# Mutating a nanobody against a Serratia leucine rich repeat variant

Target, a leucine rich repeat variant from Serratia (possibly one domain of it): MINSAKEFITLRESDNPDDYHRAIHEDIHADVWDDVIDNHPDMKVWIIANKNVPLRILKKLVNDQNKDVRFSIAMKRKLDFDLFDKLASDEDYSVRLCIARNKKVPTEILKKLSNDHEETIREVANQKLGN

Starting binder, a 124-residue nanobody (VHH): QVKLEESGGGLVQAGGSLRLSCAASERDLFRGLIAWFRQAPGAEREFVAVISWILGTTYYADSVKGRFTISRDNAKVTVYLQMNNLKREDTAVYFCAVLNDDDFIVREEDVAYWGQGTQVTVSS

Co-folded model of the target and the binder:
């Protein structure tokens, strides 16, 4: 278990693959999630990459100014409908396309994306819908 | 449609070098993981290397560590595989793959898009 923001950052900054494998797969103490996102904003994409990231943290970050943070959320398979719906309306083209490609995207979100103003997003959504 | 195009394959003598390129037909295709796989005749396709587009982190199969380098060019939206000190066992078709995933344990079953492949042949 990762017990501090300092421990998490040390693992992420390591050149040893075993260390960033720990940062991705180990559970993180409940207080550490909020400490990292509040006090170490450059680590947001890294802490989202952790496989145990709580849904509440994804919801806390879904409106982040950094599109790479929002894109990292869009890759997650554990999104609920509200997160899918929010990210399917993202201003960034690549975030919306990531939602269209997400393995767990709900059919209703694909129907919304089939009317997206970007042709590539409409094509992906329609292909998945069978249109 | 969405396409991945590999290039840079060919015939090379053992000890030589090649650089493979993987270009996407769409600039936003490269946002998750981009991996190289290879398949020798009669063998199963195997993982070679992976790069996270956002994080920039890389991971290599043990058989290629120290000889191969995966990299990206953000402006060209291209991923490269620099292959140095090539050996006969490196002979294979090399495939570029995109995963809409942030799991660094790259699995063939999780690949969203495959390239067509480019042949690398290492002669004695």
């Amino acid at each position: 278990m990762i017990n501090s923001a300092k421990e998490f950052i040390t693992l992420r900054e390591s050149d040893n693959p075993d260390d960033y494998h720990r940062a991705i797969h180990e559970d993180i103490h409940a207080d550490v999630w909020d400490d990292v996102i509040d006090n170490h904003p450059d680590m947001k994409v890294w802490i989202i990459a952790n496989k145990n990231v709580p849904l509440r943290i994804l919801k806390k970050l879904v409106n982040d100014q950094n599109k790479d943070v929002r894109f990292s959320i869009a890759m997650k398979r554990k999104l609920d409908f509200d997160l899918f719906d929010k990210l399917a309306s993202d201003e960034d083209y690549s975030v919306r396309l990531c939602i269209a490609r997400n393995k767990k995207v709900p059919t209703e979100i694909l129907k919304k994306l089939s009317n997206d103003h970007e042709e590539t997003i409409r094509e992906v959504a329609n292909q998945k819908l069978g249109n | 449609q969405v396409k991945l195009e590999e290039s840079g394959g060919g015939l090379v003598q053992a000890g030589g070098s090649l650089r493979l390129s993987c270009a996407a037909s769409e600039r936003d295709l490269f946002r998750g993981l981009i991996a190289w796989f290879r398949q020798a005749p009669g063998a199963e396709r195997e993982f070679v290397a992976v790069i996270s587009w956002i994080l920039g982190t890389t991971y290599y199969a043990d058989s290629v560590k120290g000889r191969f380098t995966i990299s990206r060019d953000n402006a060209k939206v291209t991923v490269y595989l620099q292959m140095n000190n090539l050996k006969r066992e490196d002979t294979a078709v090399y495939f570029c793959a995109v995963l809409n995933d942030d799991d660094f344990i790259v699995r063939e079953e999780d690949v969203a898009y495959w390239g067509q492949g480019t042949q690398v042949t290492v002669s004695s």

The site was largely helical. In the starting model, the binder's CDR2 lay against the target's Val45, Trp46 and Phe71, and CDR1 against Asp68, Phe71 and Ser94. CDR3 faced a basic stretch formed by the target's Lys51, Lys76, Arg77, Arg101 and Lys103.

Nothing was measured experimentally: the structures and binding effects are all computational predictions. Each mutant was built on, and compared with, the best design so far, which I call the incumbent. Mutations always refer to the binder, and numbering is sequential along each chain rather than by an antibody scheme.

## CDR3 and the basic stretch

I105E with A112D, both in CDR3, was predicted to render the binder far more potent than the starting design. Position 105 had no steady contact before or after. Position 112 had none as alanine, but as aspartate it formed a salt bridge with the target's Lys103, while the binder's Asp110 lost its own bridge to that lysine. Extra negative charge plausibly suited this basic surface, although neither mutation was tried alone. Both were carried forward.

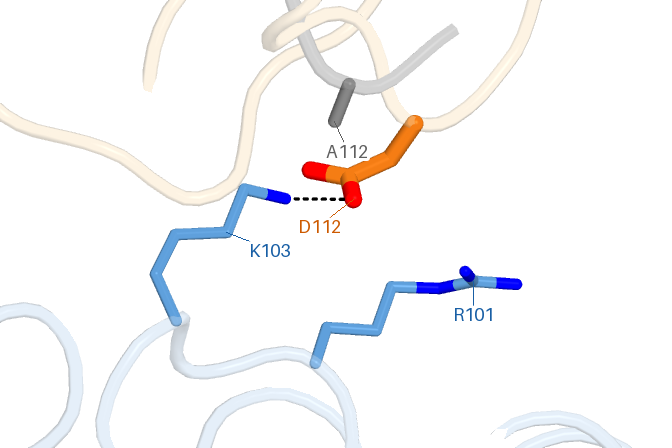
A112D beside the target's Arg101 and Lys103, with the old side chain gray, the new one orange and target residues blue, as in all the close-ups. Each close-up shows one of several predicted models, with close polar atoms joined by dashes; the text counts only contacts that most of the models share.

## CDR2 and CDR3 across the site

Consider Y59R in CDR2 with F104Y in CDR3. Predicted affinity was neither appreciably raised nor lowered. The binder's Tyr59 had rested on the target's His21, and arginine found no steady partner. At 104, tyrosine lay against the target's Ile24 just as phenylalanine had, so the ring seemed to do the same job with or without a hydroxyl. The incumbent stayed.

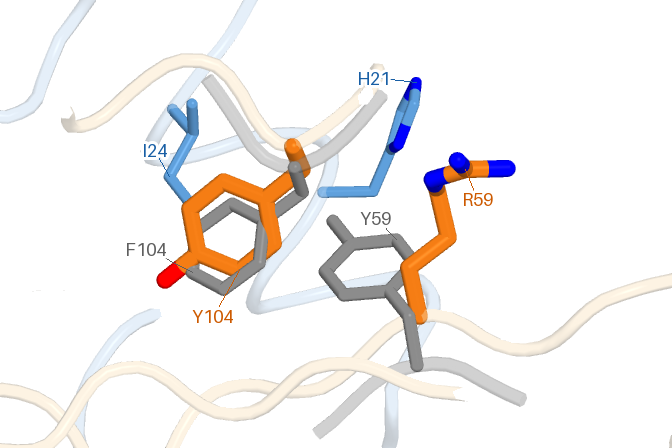
Y59R and F104Y with the target's His21 and Ile24.

For L55F in CDR2 with D102E in CDR3, the computed guess was much weaker binding. The pose shifted, and the binder's Phe55 kept the target's Trp46 but exchanged Val45 for Arg12 and Tyr20. The binder's Asp102 had bridged the target's Lys51 and Lys76 and touched Met75. Glutamate instead hydrogen-bonded to Tyr20 and lay against Ala49. The binder's Asp101 also switched from the target's Arg77 to Lys51. Both replacements were larger, and either could have upset the fit, so the pair was dropped.

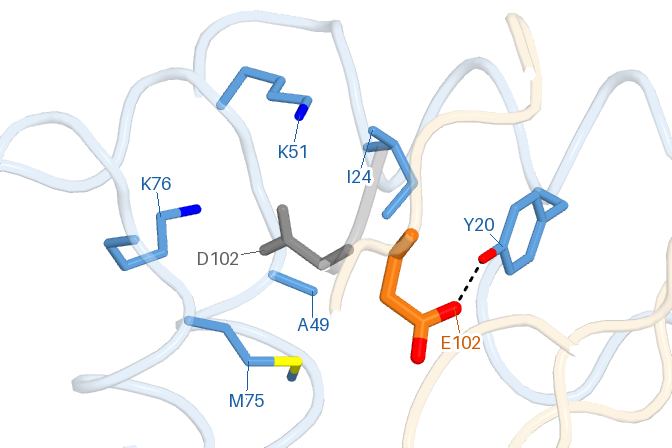
D102E with the target's Tyr20, Ile24, Ala49, Lys51, Met75 and Lys76.

D101N, in CDR3, left the binder about as potent as the incumbent in the model. Aspartate had formed a salt bridge with the target's Arg77, whereas the neutral amide only grazed Met75 and Arg77. That bridge apparently contributed little, as can happen when water competes for both charges. The mutation was not adopted here.

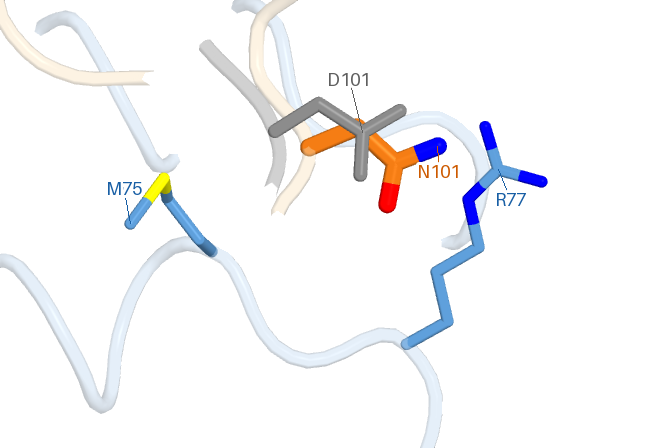
D101N near the target's Met75 and Arg77.

Take Y59S, in CDR2. Predicted affinity was lowered, and the incumbent stayed. Serine lost the tyrosine's contact with the target's His21, and the binder's Asp102 came off Met75. Arginine had also lost His21 without an overall penalty, so that contact was an incomplete explanation. A long side chain may have supported the loop better, or F104Y may have masked a cost in the earlier mutant.

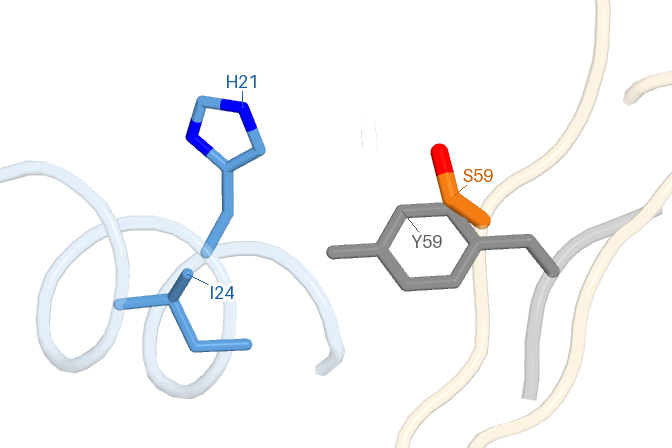
Y59S near the target's His21 and Ile24.

The prediction for L55V in CDR2 with D103G in CDR3 was that binding weakened greatly. The binder's Leu55 had sat on the target's Val45 and Trp46, while its Asp103 only brushed Lys51. The mutant could not be docked with confidence, leaving no new contacts to read. Valine's shorter reach and glycine's added flexibility were both possible causes. Neither was kept.

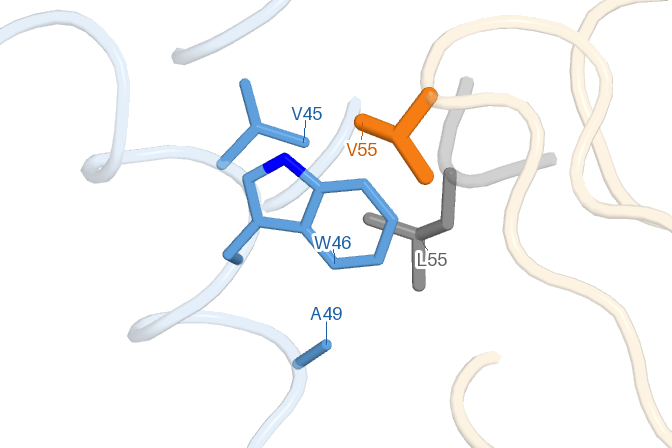
L55V with the target's Val45, Trp46 and Ala49.

D110L, in CDR3, was expected to render the binder far less potent and was discarded. The aspartate had been only marginally in touch with the target's Arg77 and Lys103, yet with leucine no reliable pose emerged. So faint a contact did not explain the size of the effect. Perhaps the charge helped at a distance, or the aspartate helped shape the loop.

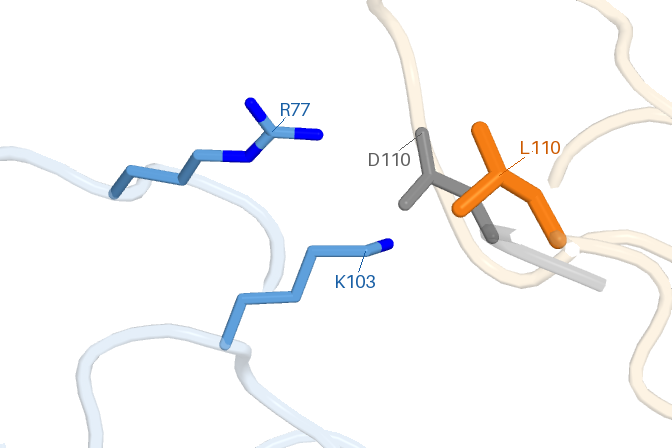
D110L near the target's Arg77 and Lys103.

Now consider L55I, in CDR2. Modelled affinity was lowered sharply. Isoleucine kept the target's Trp46, lost Val45, and picked up Ala49 and a backbone hydrogen bond to Arg12. The binder's Asp110 also regained its bridge to Lys103, but these additions evidently did not compensate. Leucine and isoleucine have the same size and similar hydrophobicity, so I infer that shape mattered: isoleucine branches closer to the backbone. Leucine stayed.

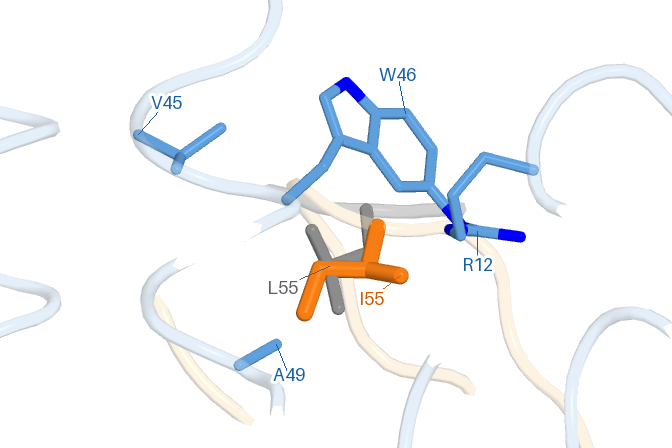
L55I among the target's Arg12, Val45, Trp46 and Ala49.

For L99P, near the start of CDR3, the computed guess was stronger binding. Leucine had made no steady contact, whereas proline's backbone accepted a hydrogen bond from the target's Arg101. The binder's Tyr113 lost its hydrogen bond to that arginine. Elsewhere, the binder's Glu26 gained packing and a hydrogen bond with the target's Tyr93, and its Asp101 settled against Arg77. Proline restricts the backbone and may have held CDR3 in a suitable shape. This became the incumbent.

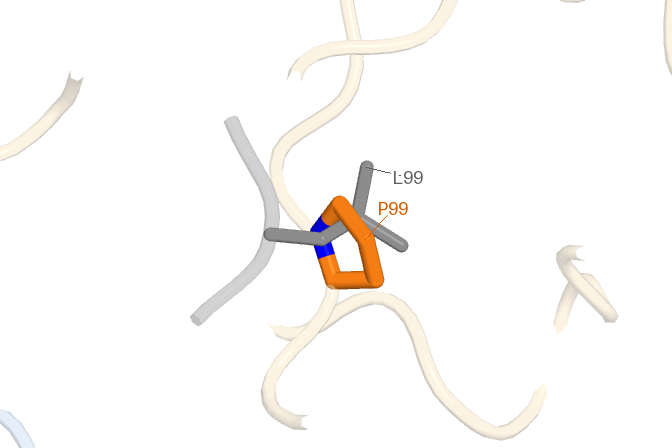
L99P, with no target residue near enough to be drawn.

T57W in CDR2 with N100W in CDR3 rendered the binder far less potent in the prediction. The binder's Thr57 had by then rested on the target's Tyr20, and tryptophan added Ile24. The binder's Asn100 had hydrogen-bonded to the target's Arg77 and the backbone of Arg101. Tryptophan gave up those bonds and spread across Met75, Arg77, Cys98, Arg101, Asn102 and Lys103, while the binder's Pro99 lost its hydrogen bond too. Broader packing may have been a poor trade for well-placed polar bonds, though T57W could have shared the blame. Both were dropped.

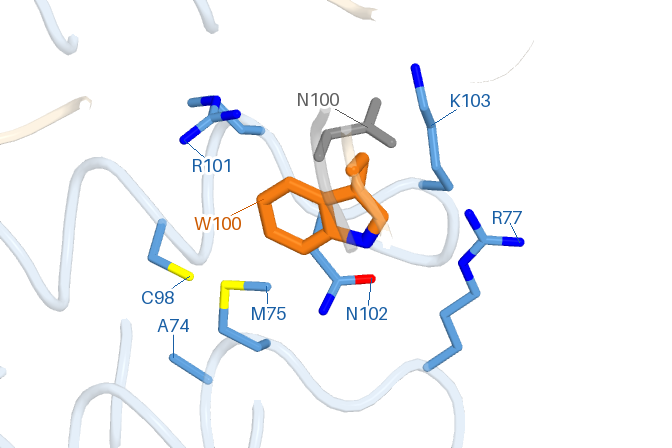
N100W among the target's Met75, Arg77, Cys98, Arg101 and Lys103.

Consider L55Y in CDR2 with D110V in CDR3. Predicted affinity fell, and the incumbent stayed. Tyrosine retained the target's Val45 and Trp46 and added a hydrogen bond to the Val45 backbone. The binder's Asp110 had by this stage bridged both Arg77 and Lys103 of the target, which valine merely skimmed, and its Asp102 lost packing against Lys76. The missing charge was a reasonable suspect, consistent with D110L, but the tyrosine's own effect remained unknown.

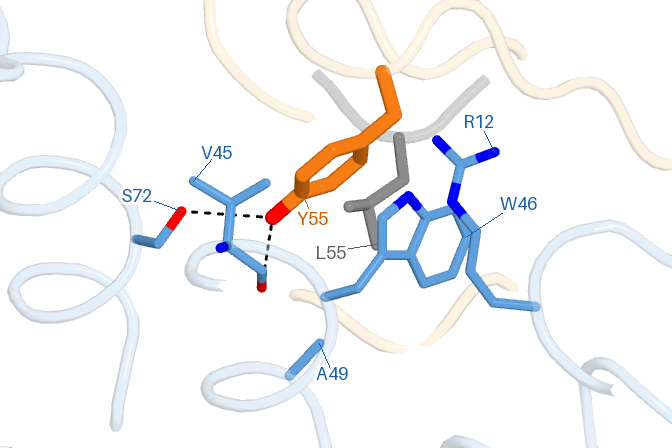
L55Y with the target's Arg12, Val45, Trp46, Ala49 and Ser72.

## CDR1 and the neighboring loops

The model's guess for R27Y, in CDR1, was that it weakened binding. Neither arginine nor tyrosine held a steady contact, and the only addition was the binder's Asp103 touching the target's Lys51. The contacts did not account for this result, and arginine was retained.

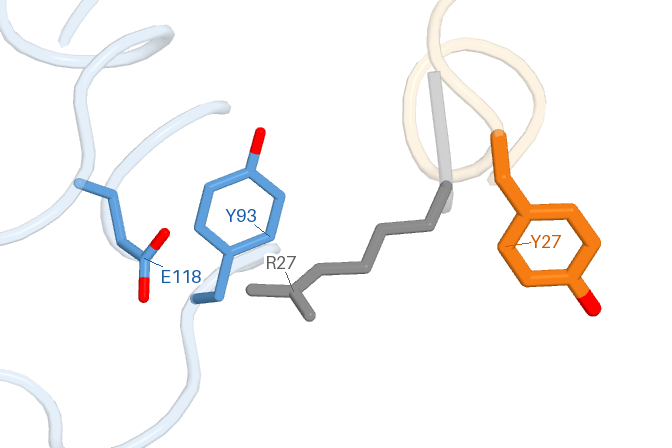
R27Y near the target's Tyr93 and Glu118.

L55F in CDR2 with D102N in CDR3 was predicted to leave the binder far less potent. This time phenylalanine stayed on the target's Val45 and Trp46, but the binder's neighboring Ile54 lost Phe71. Asparagine at 102 kept the target's Met75 and gave up both packing and the salt bridge with Lys76. The ring may have crowded its neighbor, and the neutral amide could not pair with lysine as aspartate had. Their shares could not be separated, and neither was kept.

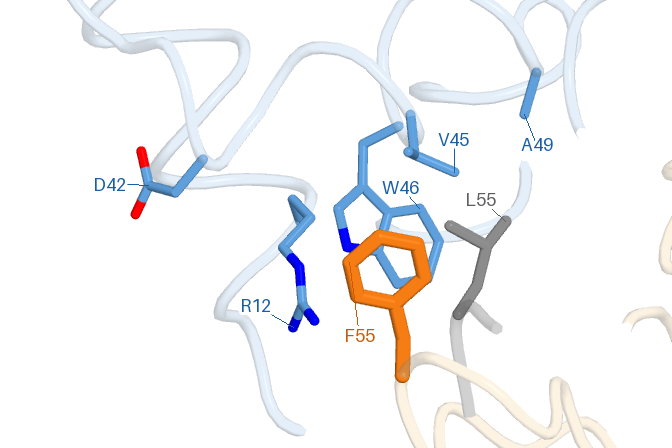
L55F with the target's Arg12, Asp42, Val45, Trp46 and Ala49.

Take D28K in CDR1 with D101E in CDR3. Computed affinity was lowered, so the incumbent stayed. The binder's Asp28 had lain against the target's Tyr93 and Ser94, and lysine kept only Tyr93. Glutamate at 101 preserved the packing and salt bridge with the target's Arg77. The binder's Asp102 gained a bridge to Lys51, but its Arg107 moved close to Arg77. That repulsion or the lost Ser94 contact might have contributed, though neither was clearly decisive.

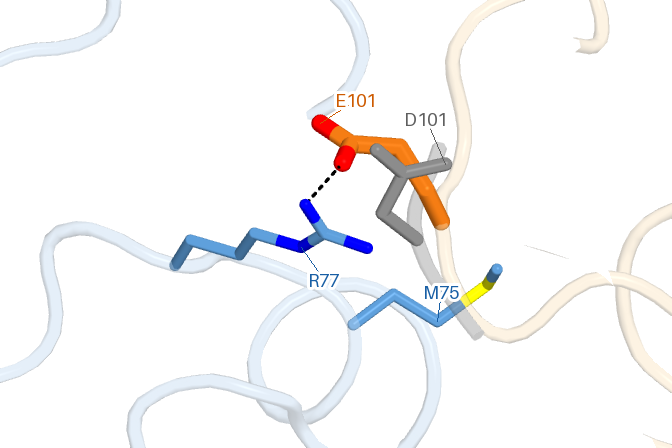
D101E beside the target's Met75 and Arg77.

P99I with D101N, both in CDR3, was predicted to weaken binding greatly and was dropped. Isoleucine lost proline's backbone hydrogen bond to the target's Arg101, and asparagine touched Arg77 without a salt bridge. The binder's Glu26 left the target's Tyr93 and its Tyr113 regained the hydrogen bond to Arg101, largely reversing the changes seen with L99P. Since D101N alone had been about neutral in an earlier background, losing proline was the likelier cause.

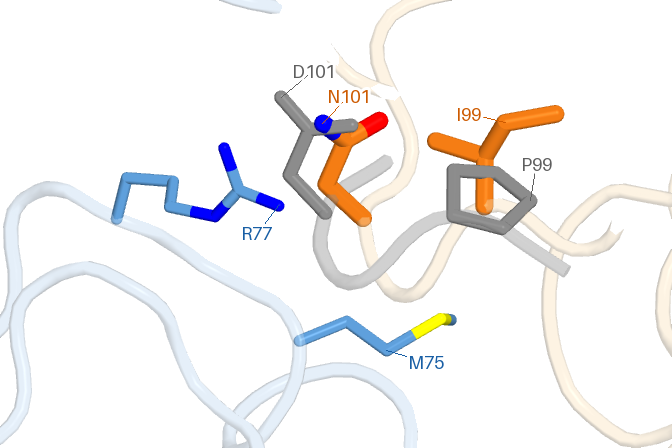
P99I and D101N with the target's Met75 and Arg77.

D28R in CDR1 with D101N in CDR3 was expected to render the binder more potent. Arginine kept the target's Tyr93, made a backbone hydrogen bond with Ser94 and reached Glu118 for a salt bridge. Asparagine again lay on the target's Arg77 without a bridge. The binder's framework Val2 gained the target's Thr120, while its Glu26 lost the hydrogen bond to Tyr93 and its Arg107 approached Arg77.

Given the earlier neutral result for D101N, arginine probably supplied the gain, although it was never tried alone. Lysine had not bridged to Glu118, which suggested that the reach and shape of the guanidinium group mattered. Both mutations entered the incumbent.

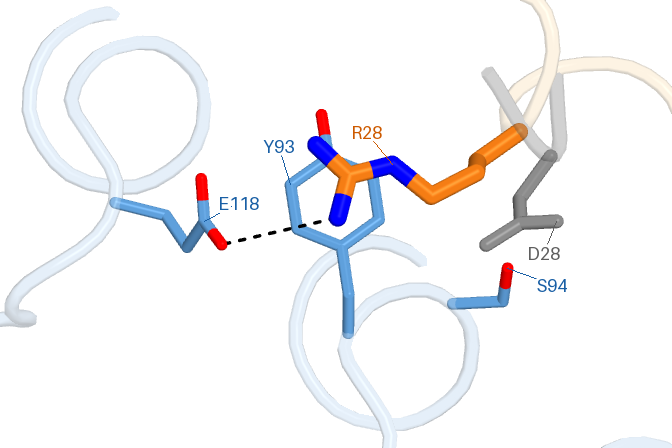
D28R with the target's Tyr93, Ser94 and Glu118.

Consider R31K, in CDR1. Predicted affinity was lowered drastically. The binder's Arg31 had bridged the target's Asp68 and Asp92 and lain against Phe71 and Ser94, despite the like charge of nearby Lys67. With lysine there was no trustworthy pose. Charge was conserved, so arginine's flat head, able to hydrogen-bond in several directions, was probably what mattered. Arginine stayed.

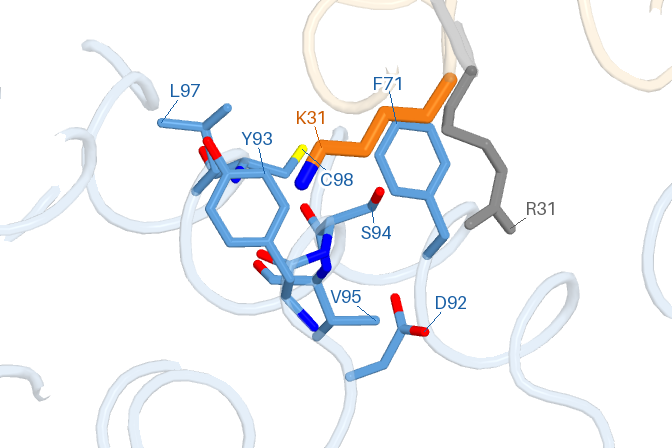
R31K, overlaid on the earlier design's pose, with the target's Phe71, Asp92, Tyr93 and Ser94.

## The base of CDR3

For D112T, the computed guess was much weaker binding. The binder's Asp112 had by then been paired with the target's Arg101, and the threonine mutant gave no convincing pose. A neutral, branched side chain could not replace that salt bridge. This supported the idea that A112D had contributed to the first mutant's gain, and aspartate was retained.

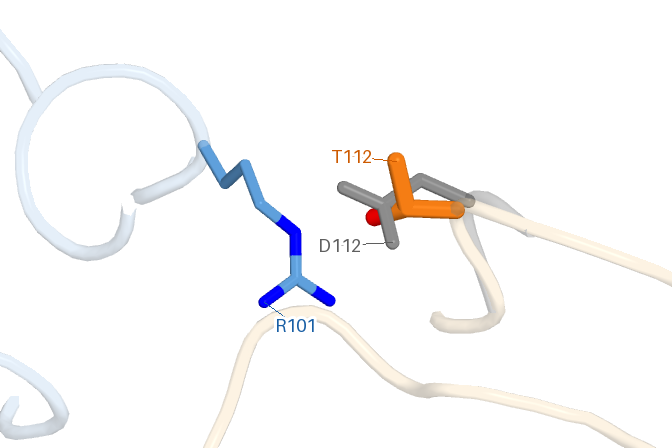
D112T, overlaid on the earlier design's pose, beside the target's Arg101.

## The whole interface

The best design carried D28R, L99P, D101N, I105E and A112D. It was predicted to bind far better than the start, with a confidently modelled interface.

Final binder: QVKLEESGGGLVQAGGSLRLSCAASERRLFRGLIAWFRQAPGAEREFVAVISWILGTTYYADSVKGRFTISRDNAKVTVYLQMNNLKREDTAVYFCAVPNNDDFEVREEDVDYWGQGTQVTVSS

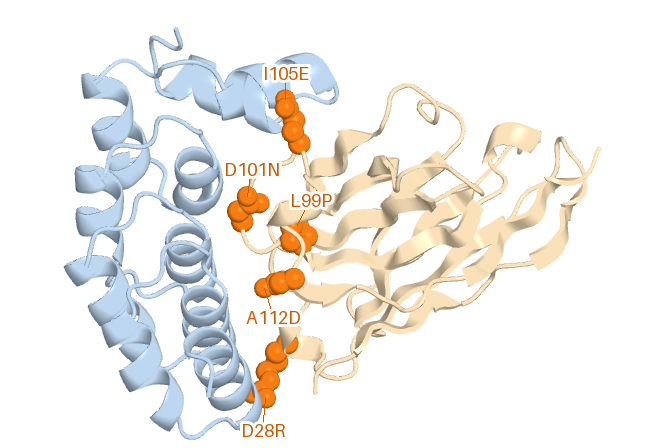
The final complex, with the target pale blue, the binder pale orange and side chains that differ from the start shown as orange spheres.

Against the target's basic stretch, the predictions favored an acidic CDR3. The clearest cases were binder Asp112 facing Arg101 and binder Asp110 facing Arg77 and Lys103. Proline was preferred at binder position 99, while position 101 tolerated a neutral amide. The binder's Asp102, against Lys51 and Lys76, and its hydrogen-bonding Asn100 also looked worth keeping, though both were changed only in double mutants.

On the target's Val45 and Trp46, the predictions favored binder Leu55, with Ile54 beside it covering Phe71. In CDR1 they favored arginine at 31 for the target's Asp68 and Asp92, and probably arginine at 28 for Glu118. Binder Arg27 and Tyr59 were also preferred to tyrosine and serine respectively, for less clear reasons.

The predictions argued against hydrophobic residues at binder position 110, removing the charge at 112, and adding tryptophans at 57 and 100 together. They also argued against trusting conservative swaps, since L55I and R31K each carried a large predicted cost on its own.